# Mutating a minibinder against a DUF2059 domain protein

The target, a DUF2059 domain-containing protein from Candidatus Magasanikbacteria: MLQQPRQFSFLESTIYAMMDEAGLSAMSEETMNQFLPQFVAEAERRIGLAYTALLDEKGAEAFAALFEGDDISPADIQAFLEAHVPKYQTIAQNTLNDFAKEFKTAVAEIE

The starting 77-residue minibinder: GYEDMTEEEVREKVRALQRELKDLIISDENNAEEIEEVYDELREVVRANKDKISEADLEISLFLFIFAIAKVYLLQQ

Predicted structure:
Amino acid sequence: MLQQPRQFSFLESTIYAMMDEAGLSAMSEETMNQFLPQFVAEAERRIGLAYTALLDEKGAEAFAALFEGDDISPADIQAFLEAHVPKYQTIAQNTLNDFAKEFKTAVAEIE
Amino acid sequence: GYEDMTEEEVREKVRALQRELKDLIISDENNAEEIEEVYDELREVVRANKDKISEADLEISLFLFIFAIAKVYLLQQ
């Protein structure tokens, strides 16, 4: 339960850990700063595509309706995902795991 | 630049960009370039001011990033 309100804020640290496990943390700070945002954006893209693929017509309507209020809260986001993207936390984790496997394979092939 | 902003000014800027980004995401228009511009600006404000942004505003921003970048990708297919 401690991770639900912060499901997305772990993304940057997760990608950093992925880069570290692949051996890239030995690189300069400049190089890490250059690549980290790009890999975070790719992870975001993969998660977003996975979520979007699971939204049916009712989910798409609820997504649009979510934004018709004054302000969005983390509770509103959680309720939306629980209702329209079942197992959204697992989907995000599986997406990140798959990305990490591809990343490690790609780094190993460069040698 | 962003280095002169108070905590209140950062919060107001973040929330304004969040509203702009959500409007672009829900629009029916082919607006990938506009989404990218607002996405990049919000991402930079968040990166540069991470110590001044509440956990709630961070989570809302990240939620919007996920759907913004997915919409841009789908529009460019």

The binder laid its third helix along a largely hydrophobic target surface that included Phe8, Ile47, Gly48, Leu49, Tyr51, Phe63, Phe67 and Ile77. Its first helix also met target Phe63 and Phe67, while its second reached target Glu44. Watch the names, because both chains had a Phe63 and a Phe67. Every structure and effect on binding here came from computation, not experiment.

## The core of the third helix

The first variant was E59K+F63R+F65W. Binder Glu59 had hydrogen-bonded to target Phe8 and Ser9, binder Phe63 sat among target Leu66, Ile77 and several phenylalanines, and binder Phe65 grazed target Glu44. The variant seemed, by prediction, to bind far less strongly than the start. No reliable pose emerged, plausibly because arginine brought a charge into a greasy pocket.

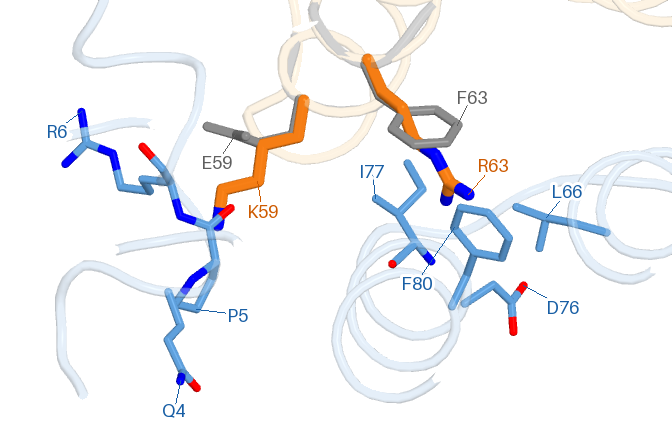
F63R and E59K overlaid on the earlier pose near target Arg6, Leu66 and Ile77, with old side chains gray, new ones orange and target residues blue. Only one of the repeated predictions is pictured each time, with dashes for its possible hydrogen bonds; the description keeps to bonds found in a majority of the models.

I60A+F63V+F67W changed the same pocket residue, along with binder Ile60, which touched target Ile77, and binder Phe67, which touched target Tyr51, Leu55 and Phe63. Versus the start, predicted binding was much weaker, and the binder could not be placed with confidence. Two smaller side chains may have left gaps, and tryptophan may have fitted poorly.

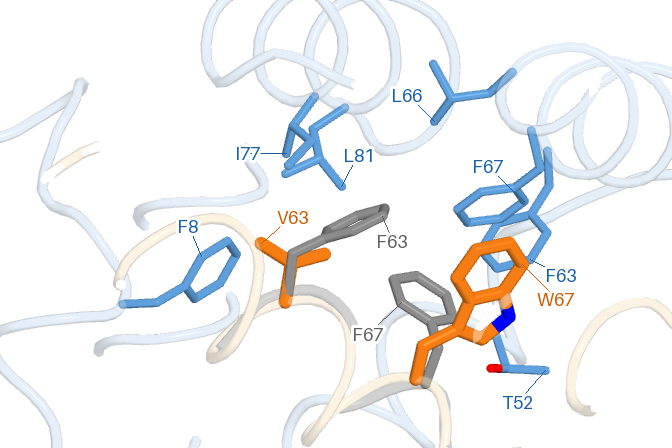
F63V and F67W on the earlier pose, near target Phe63, Phe67 and Ile77.

E55R+F65L+F67K replaced binder Glu55, which formed a salt bridge with target Arg6, plus the binder's peripheral Phe65 and well-packed Phe67. The prediction: a far worse binder, with no dependable pose. Charge repulsion at position 55 and a lysine against hydrophobic surface were both likely liabilities.

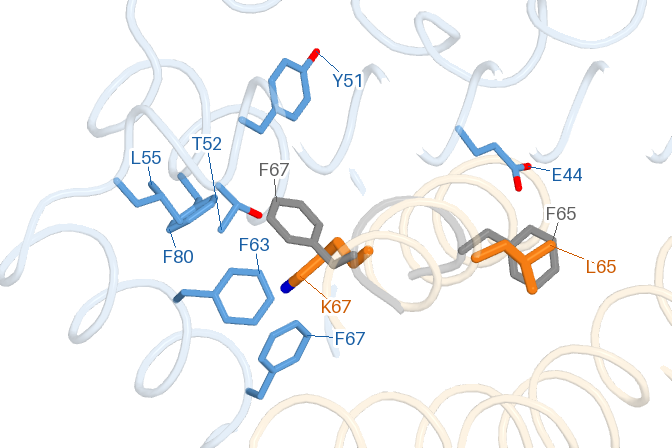
F67K and F65L on the earlier pose, near target Glu44, Tyr51 and Leu55.

In R43K+I66V, binder Arg43 had paired with target Glu44, and binder Ile66 had rested on target Phe8, Glu44 and Ile47. For this variant, computed affinity improved greatly, and it became the current lead. Binder Lys43 kept the salt bridge, while Val66 met target Glu44, Ile47 and Gly48. Binder Glu59 gained target Pro74, although some contacts with target Arg6 and Ser9 disappeared. Perhaps the smaller valine let the helix seat better, but neither mutation was tested alone.

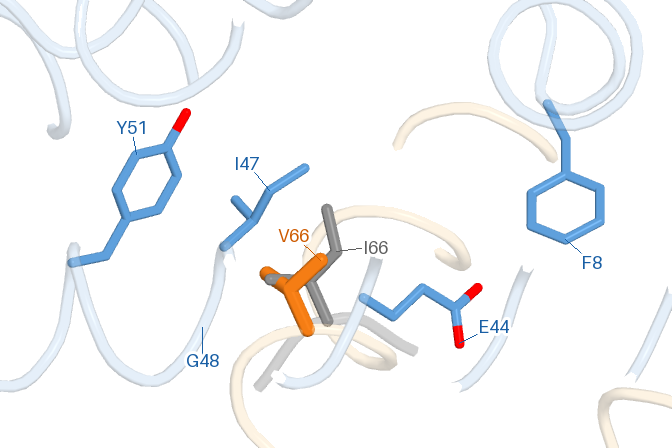
I66V with target Phe8, Glu44, Ile47, Gly48 and Tyr51.

## The first helix and the length of the third

A56F+F65M altered binder Ala56, which lay against target Pro74, and binder Phe65, now resting on target Glu44. Carrying these mutations, the binder formed a far weaker modelled interaction than the current lead. Its placement was uncertain, and there may have been no room for a ring beside the proline.

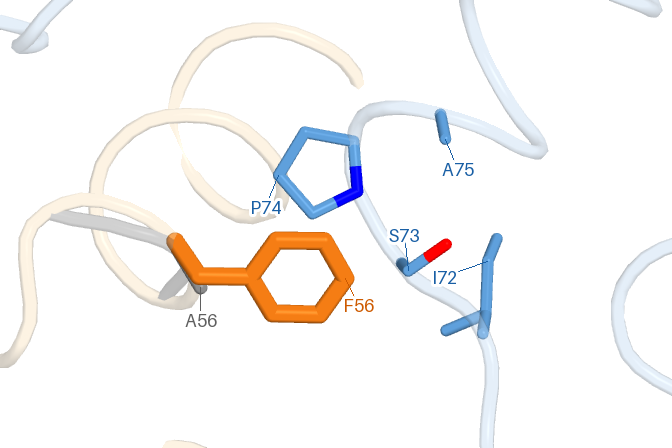
A56F on the earlier pose, beside target Ile72 and Pro74.

K22R+Y39V+F63D involved all three helices. Binder Lys22 had leaned on target Phe67, binder Tyr39 had hydrogen-bonded to target Glu44, and binder Phe63 had filled its pocket. Against the target, this made for a much worse predicted binder with no convincing pose. Burying aspartate was probably costly, and valine could not supply the tyrosine's hydrogen bond.

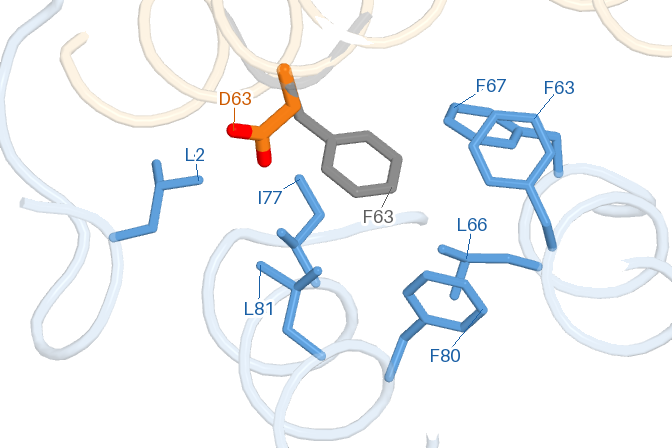
F63D on the earlier pose, among target Leu66, Phe67, Ile77 and Phe80.

Next came R19N+A70M. Binder Arg19 had only brushed target Asp70, whereas binder Ala70 sat on target Gly48 and Leu49. The variant appeared in the model to bind far less strongly than the current lead. The pose changed, putting binder Met70 on target Phe99, Glu102 and Phe103 and leaving binder Asn19 without a steady partner. Glycine lets helices approach closely, so methionine probably did not fit the original spot.

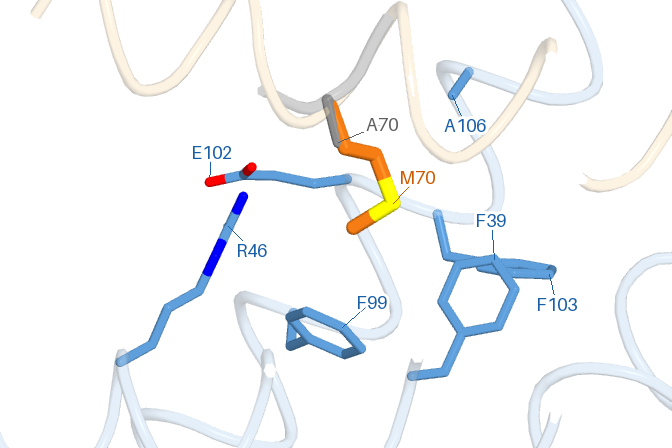
A70M with the old binder laid onto the new pose, near target Phe99, Glu102 and Phe103.

I26M+A56I changed binder Ile26, which touched target Phe63 and Ala64, and binder Ala56, next to target Pro74. Compared with the current lead, the variant was expected to bind much more weakly. No trustworthy pose was found, consistent with crowding at position 56, though the methionine could also have contributed.

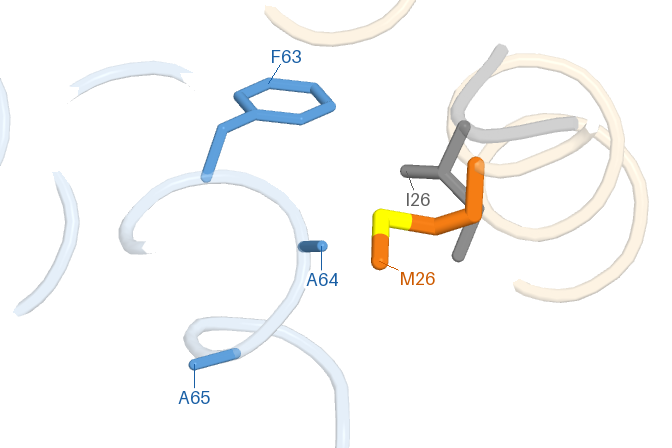
I26M on the earlier pose, by target Phe63, Ala64 and Ala65.

F63N+F67L swapped both of the binder's central rings, one in the pocket around target Ile77 and the other on target Tyr51, Leu55 and Phe63. The computed result: a far worse binder that lacked a clear pose. A polar asparagine and a smaller leucine presumably could not replace that much aromatic packing.

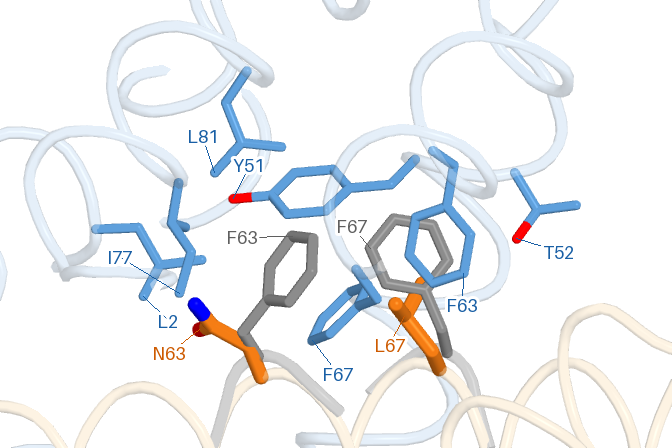
F63N and F67L on the earlier pose, near target Tyr51, Phe63 and Ile77.

In I60D+F67H+A70K, binder Ile60 had touched target Ile72 and Ile77, binder Phe67 the target's Tyr51 patch, and binder Ala70 target Gly48 and Leu49. Predicted affinity declined steeply from the current lead, and no reliable complex emerged. All three mutations put polar or charged groups against nonpolar surface, where shedding water would probably go unrewarded.

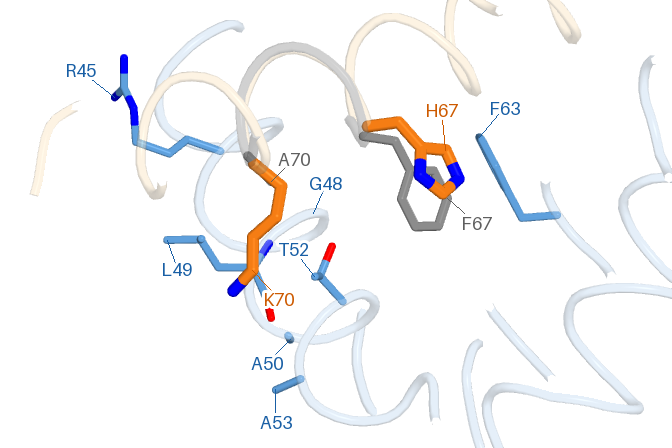
F67H and A70K on the earlier pose, near target Gly48, Leu49 and Phe63.

## The edge by the target's N-terminus

K50Y+E55L replaced binder Lys50, salt-bridged to target Glu12, and binder Glu55, which lay against target Gln7. With this pair, the modelled interaction was far weaker than the current lead's. Binder Tyr50 contacted target Pro5, Gln7 and Phe8 and hydrogen-bonded to the Ser9 backbone. Binder Leu55 hardly reached target Gln7, and binder Val66 picked up target Tyr51. The lost charge pairing may have outweighed these new contacts.

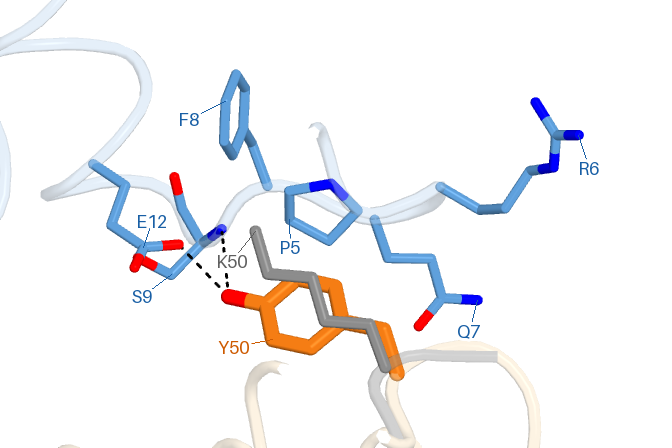
K50Y with target Pro5, Gln7, Phe8, Ser9 and Glu12.

In L58F+L62E, both binder leucines had touched target Phe8, with Leu58 also reaching target Gln7. This made for an essentially unchanged binder in the prediction, so the current lead stayed. Binder Phe58 met target Ser9, while binder Glu62 kept target Phe8 and hydrogen-bonded to the Ser9 backbone. That bond may have offset the cost of the charge.

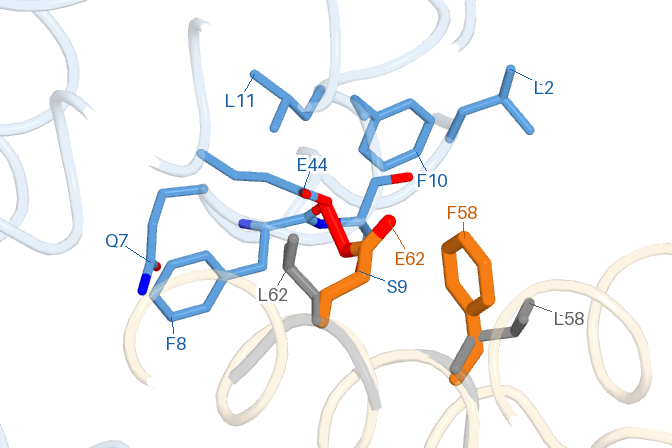
L62E and L58F with target Gln7, Phe8, Ser9 and Leu11.

K43W+E59V+A70N changed binder Lys43, paired with target Glu44; binder Glu59, against target Arg6, Gln7 and Pro74; and binder Ala70, over target Gly48. The variant seemed to bind far less strongly than the current lead when modelled, and its pose was unresolved. Crowding at position 70 was again a reasonable suspect.

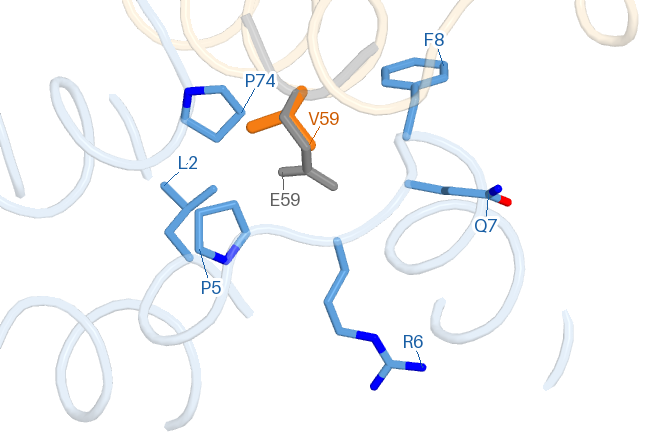
E59V on the earlier pose, near target Arg6, Gln7 and Pro74.

## Around target Glu44

K43Y+E59W+I69E revisited binder Lys43 and Glu59 and added Ile69, which lay on target Ala41, Glu44 and Arg45. The variant and the current lead were predicted to bind about the same, and the mutations were not kept. Binder Tyr43 hydrogen-bonded to target Glu12 and touched Pro37, while binder Trp59 spread across target Gln4, Pro5, Phe8, Pro74, Ile77 and Gln78. Binder Glu69 kept its neighbors but sat near the like charge of target Glu44. Extra packing may have balanced poorer electrostatics.

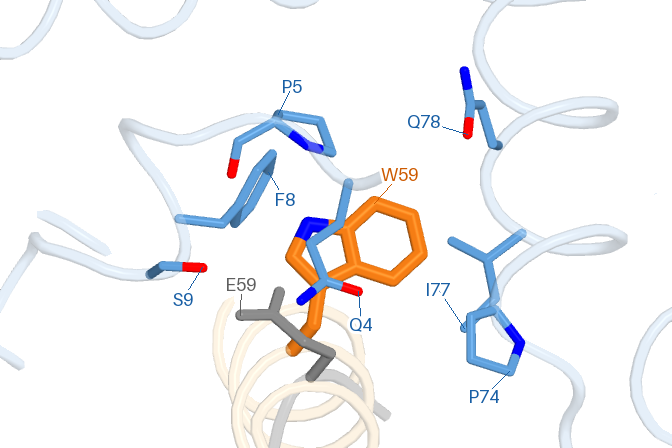
E59W with target Pro5, Phe8, Pro74, Ile77 and Gln78.

Y39R+V66F replaced binder Tyr39, hydrogen-bonded to target Glu44, and binder Val66, on target Glu44, Ile47 and Gly48. The prediction: a much worse binder than the current lead. Binder Arg39 found no stable partner, while Phe66 retained the valine's contacts and added target Tyr51. The missing hydrogen bond, the ring's bulk, or both could have been responsible.

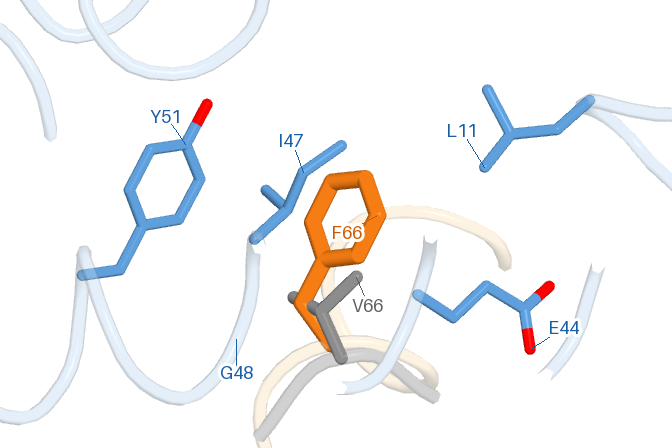
V66F with target Glu44, Ile47, Gly48 and Tyr51.

In K22R+L58R+I69L, binder Lys22 had touched target Phe67, binder Leu58 target Gln7 and Phe8, and binder Ile69 target Ala41, Glu44 and Arg45. For this variant, predicted affinity improved, making it the current lead. Binder Arg22 still lay on target Phe67 and also hydrogen-bonded to its backbone. Binder Arg58 only skimmed target Ser9, binder Leu69 kept target Ala41 and Arg45, and binder Ile60 gained target Pro74. The added hydrogen bond may have helped, but the credit could not be divided among the mutations.

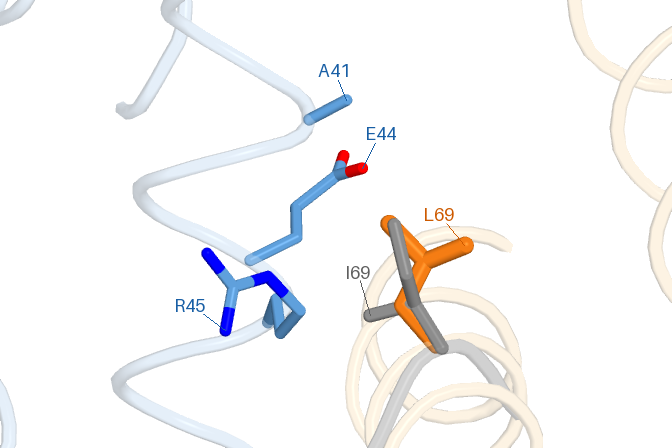
I69L with target Ala41, Glu44 and Arg45.

## The pocket around target Ile77

R58A+F63Y changed binder Arg58, at the fringe by target Ser9, and binder Phe63, surrounded by target Phe63, Leu66, Phe67, Ile77, Phe80 and Leu81. Carrying both mutations, the binder formed a weaker computed interaction than the current lead. Its Ala58 made no lasting contact, and its Tyr63 kept only target Ile77 and Leu81. Binder Phe67 lost target Leu55, though binder Glu59 gained a hydrogen bond to target Gln78. The pocket probably accommodated even a hydroxyl poorly.

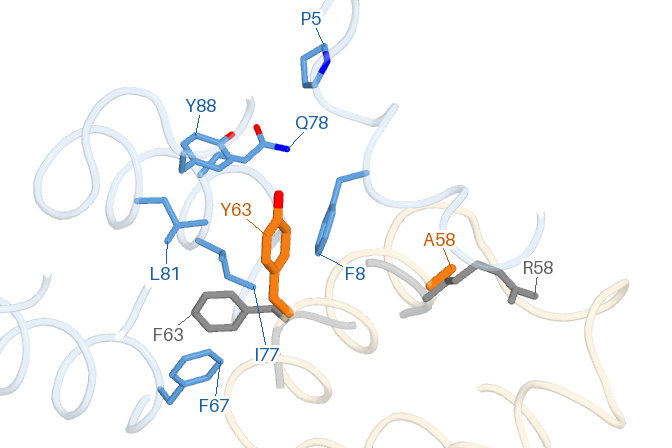
F63Y and R58A with target Phe8, Ile77, Gln78 and Leu81.

R15L+E59Q+F63Y combined that pocket mutation with changes to binder Arg15, which scarcely reached target Asp71, and binder Glu59, on target Pro74. Against the target, this made for a far worse predicted binder. With no credible pose, contacts could not explain why the drop exceeded that of the previous tyrosine variant.

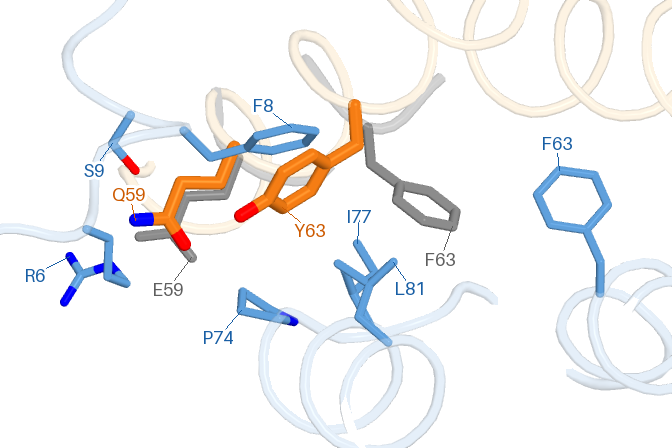
F63Y and E59Q on the earlier pose, near target Phe8, Pro74 and Ile77.

D51E+F63Q+V66F altered binder Asp51, which had no steady target partner, along with the binder's pocket-filling Phe63 and its Val66, opposite target Gly48. The variant appeared, by prediction, to bind far less strongly than the current lead and could not be placed reliably. An amide in the hydrophobic pocket and a bulky ring between close helices were both plausible causes.

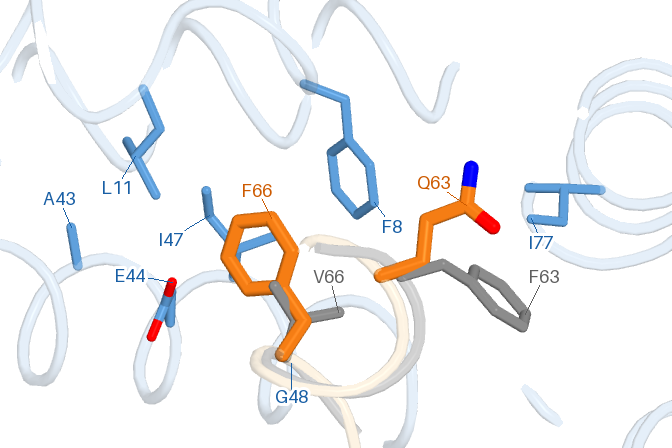
F63Q and V66F on the earlier pose, near target Ile47, Gly48 and Ile77.

## The interface as a whole

The best design was K22R+R43K+L58R+I66V+I69L, predicted to bind far more strongly than the start through a confidently modelled interface.

Its sequence: GYEDMTEEEVREKVRALQRELRDLIISDENNAEEIEEVYDELKEVVRANKDKISEADREISLFLFVFALAKVYLLQQ

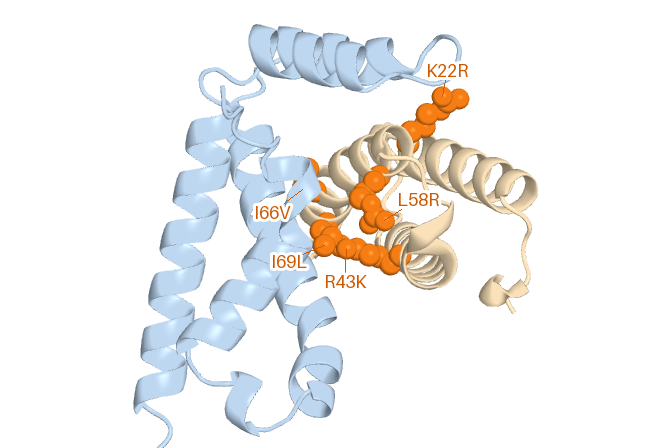
The final complex, with the target pale blue, the binder pale orange and side chains that differ from the start as orange spheres.

The predictions favored a hydrophobic face on the binder's third helix: Phe63 in the pocket around target Ile77 and Phe80, binder Phe67 against target Tyr51 and Leu55, and binder Ile60 by target Ile72 and Pro74. They also favored compact side chains where the chains came close, namely binder Ala56 against target Pro74 and binder Val66 and Ala70 over target Gly48. Around that core, the best design had binder Tyr39 and Lys43 engaging target Glu44, and binder Arg22 bonding to the backbone of target Phe67.

Binder positions 43, 58, 59, 62 and 69 accepted quite different chemistry in some combinations. The predictions argued against polar groups at binder positions 60, 63 and 67, bulk at 56, 66 and 70, and giving up Tyr39 or Lys50. Since every variant carried several mutations, these preferences remained inferences. The most consistent was to keep binder Phe63, as every variant that replaced it lost predicted affinity.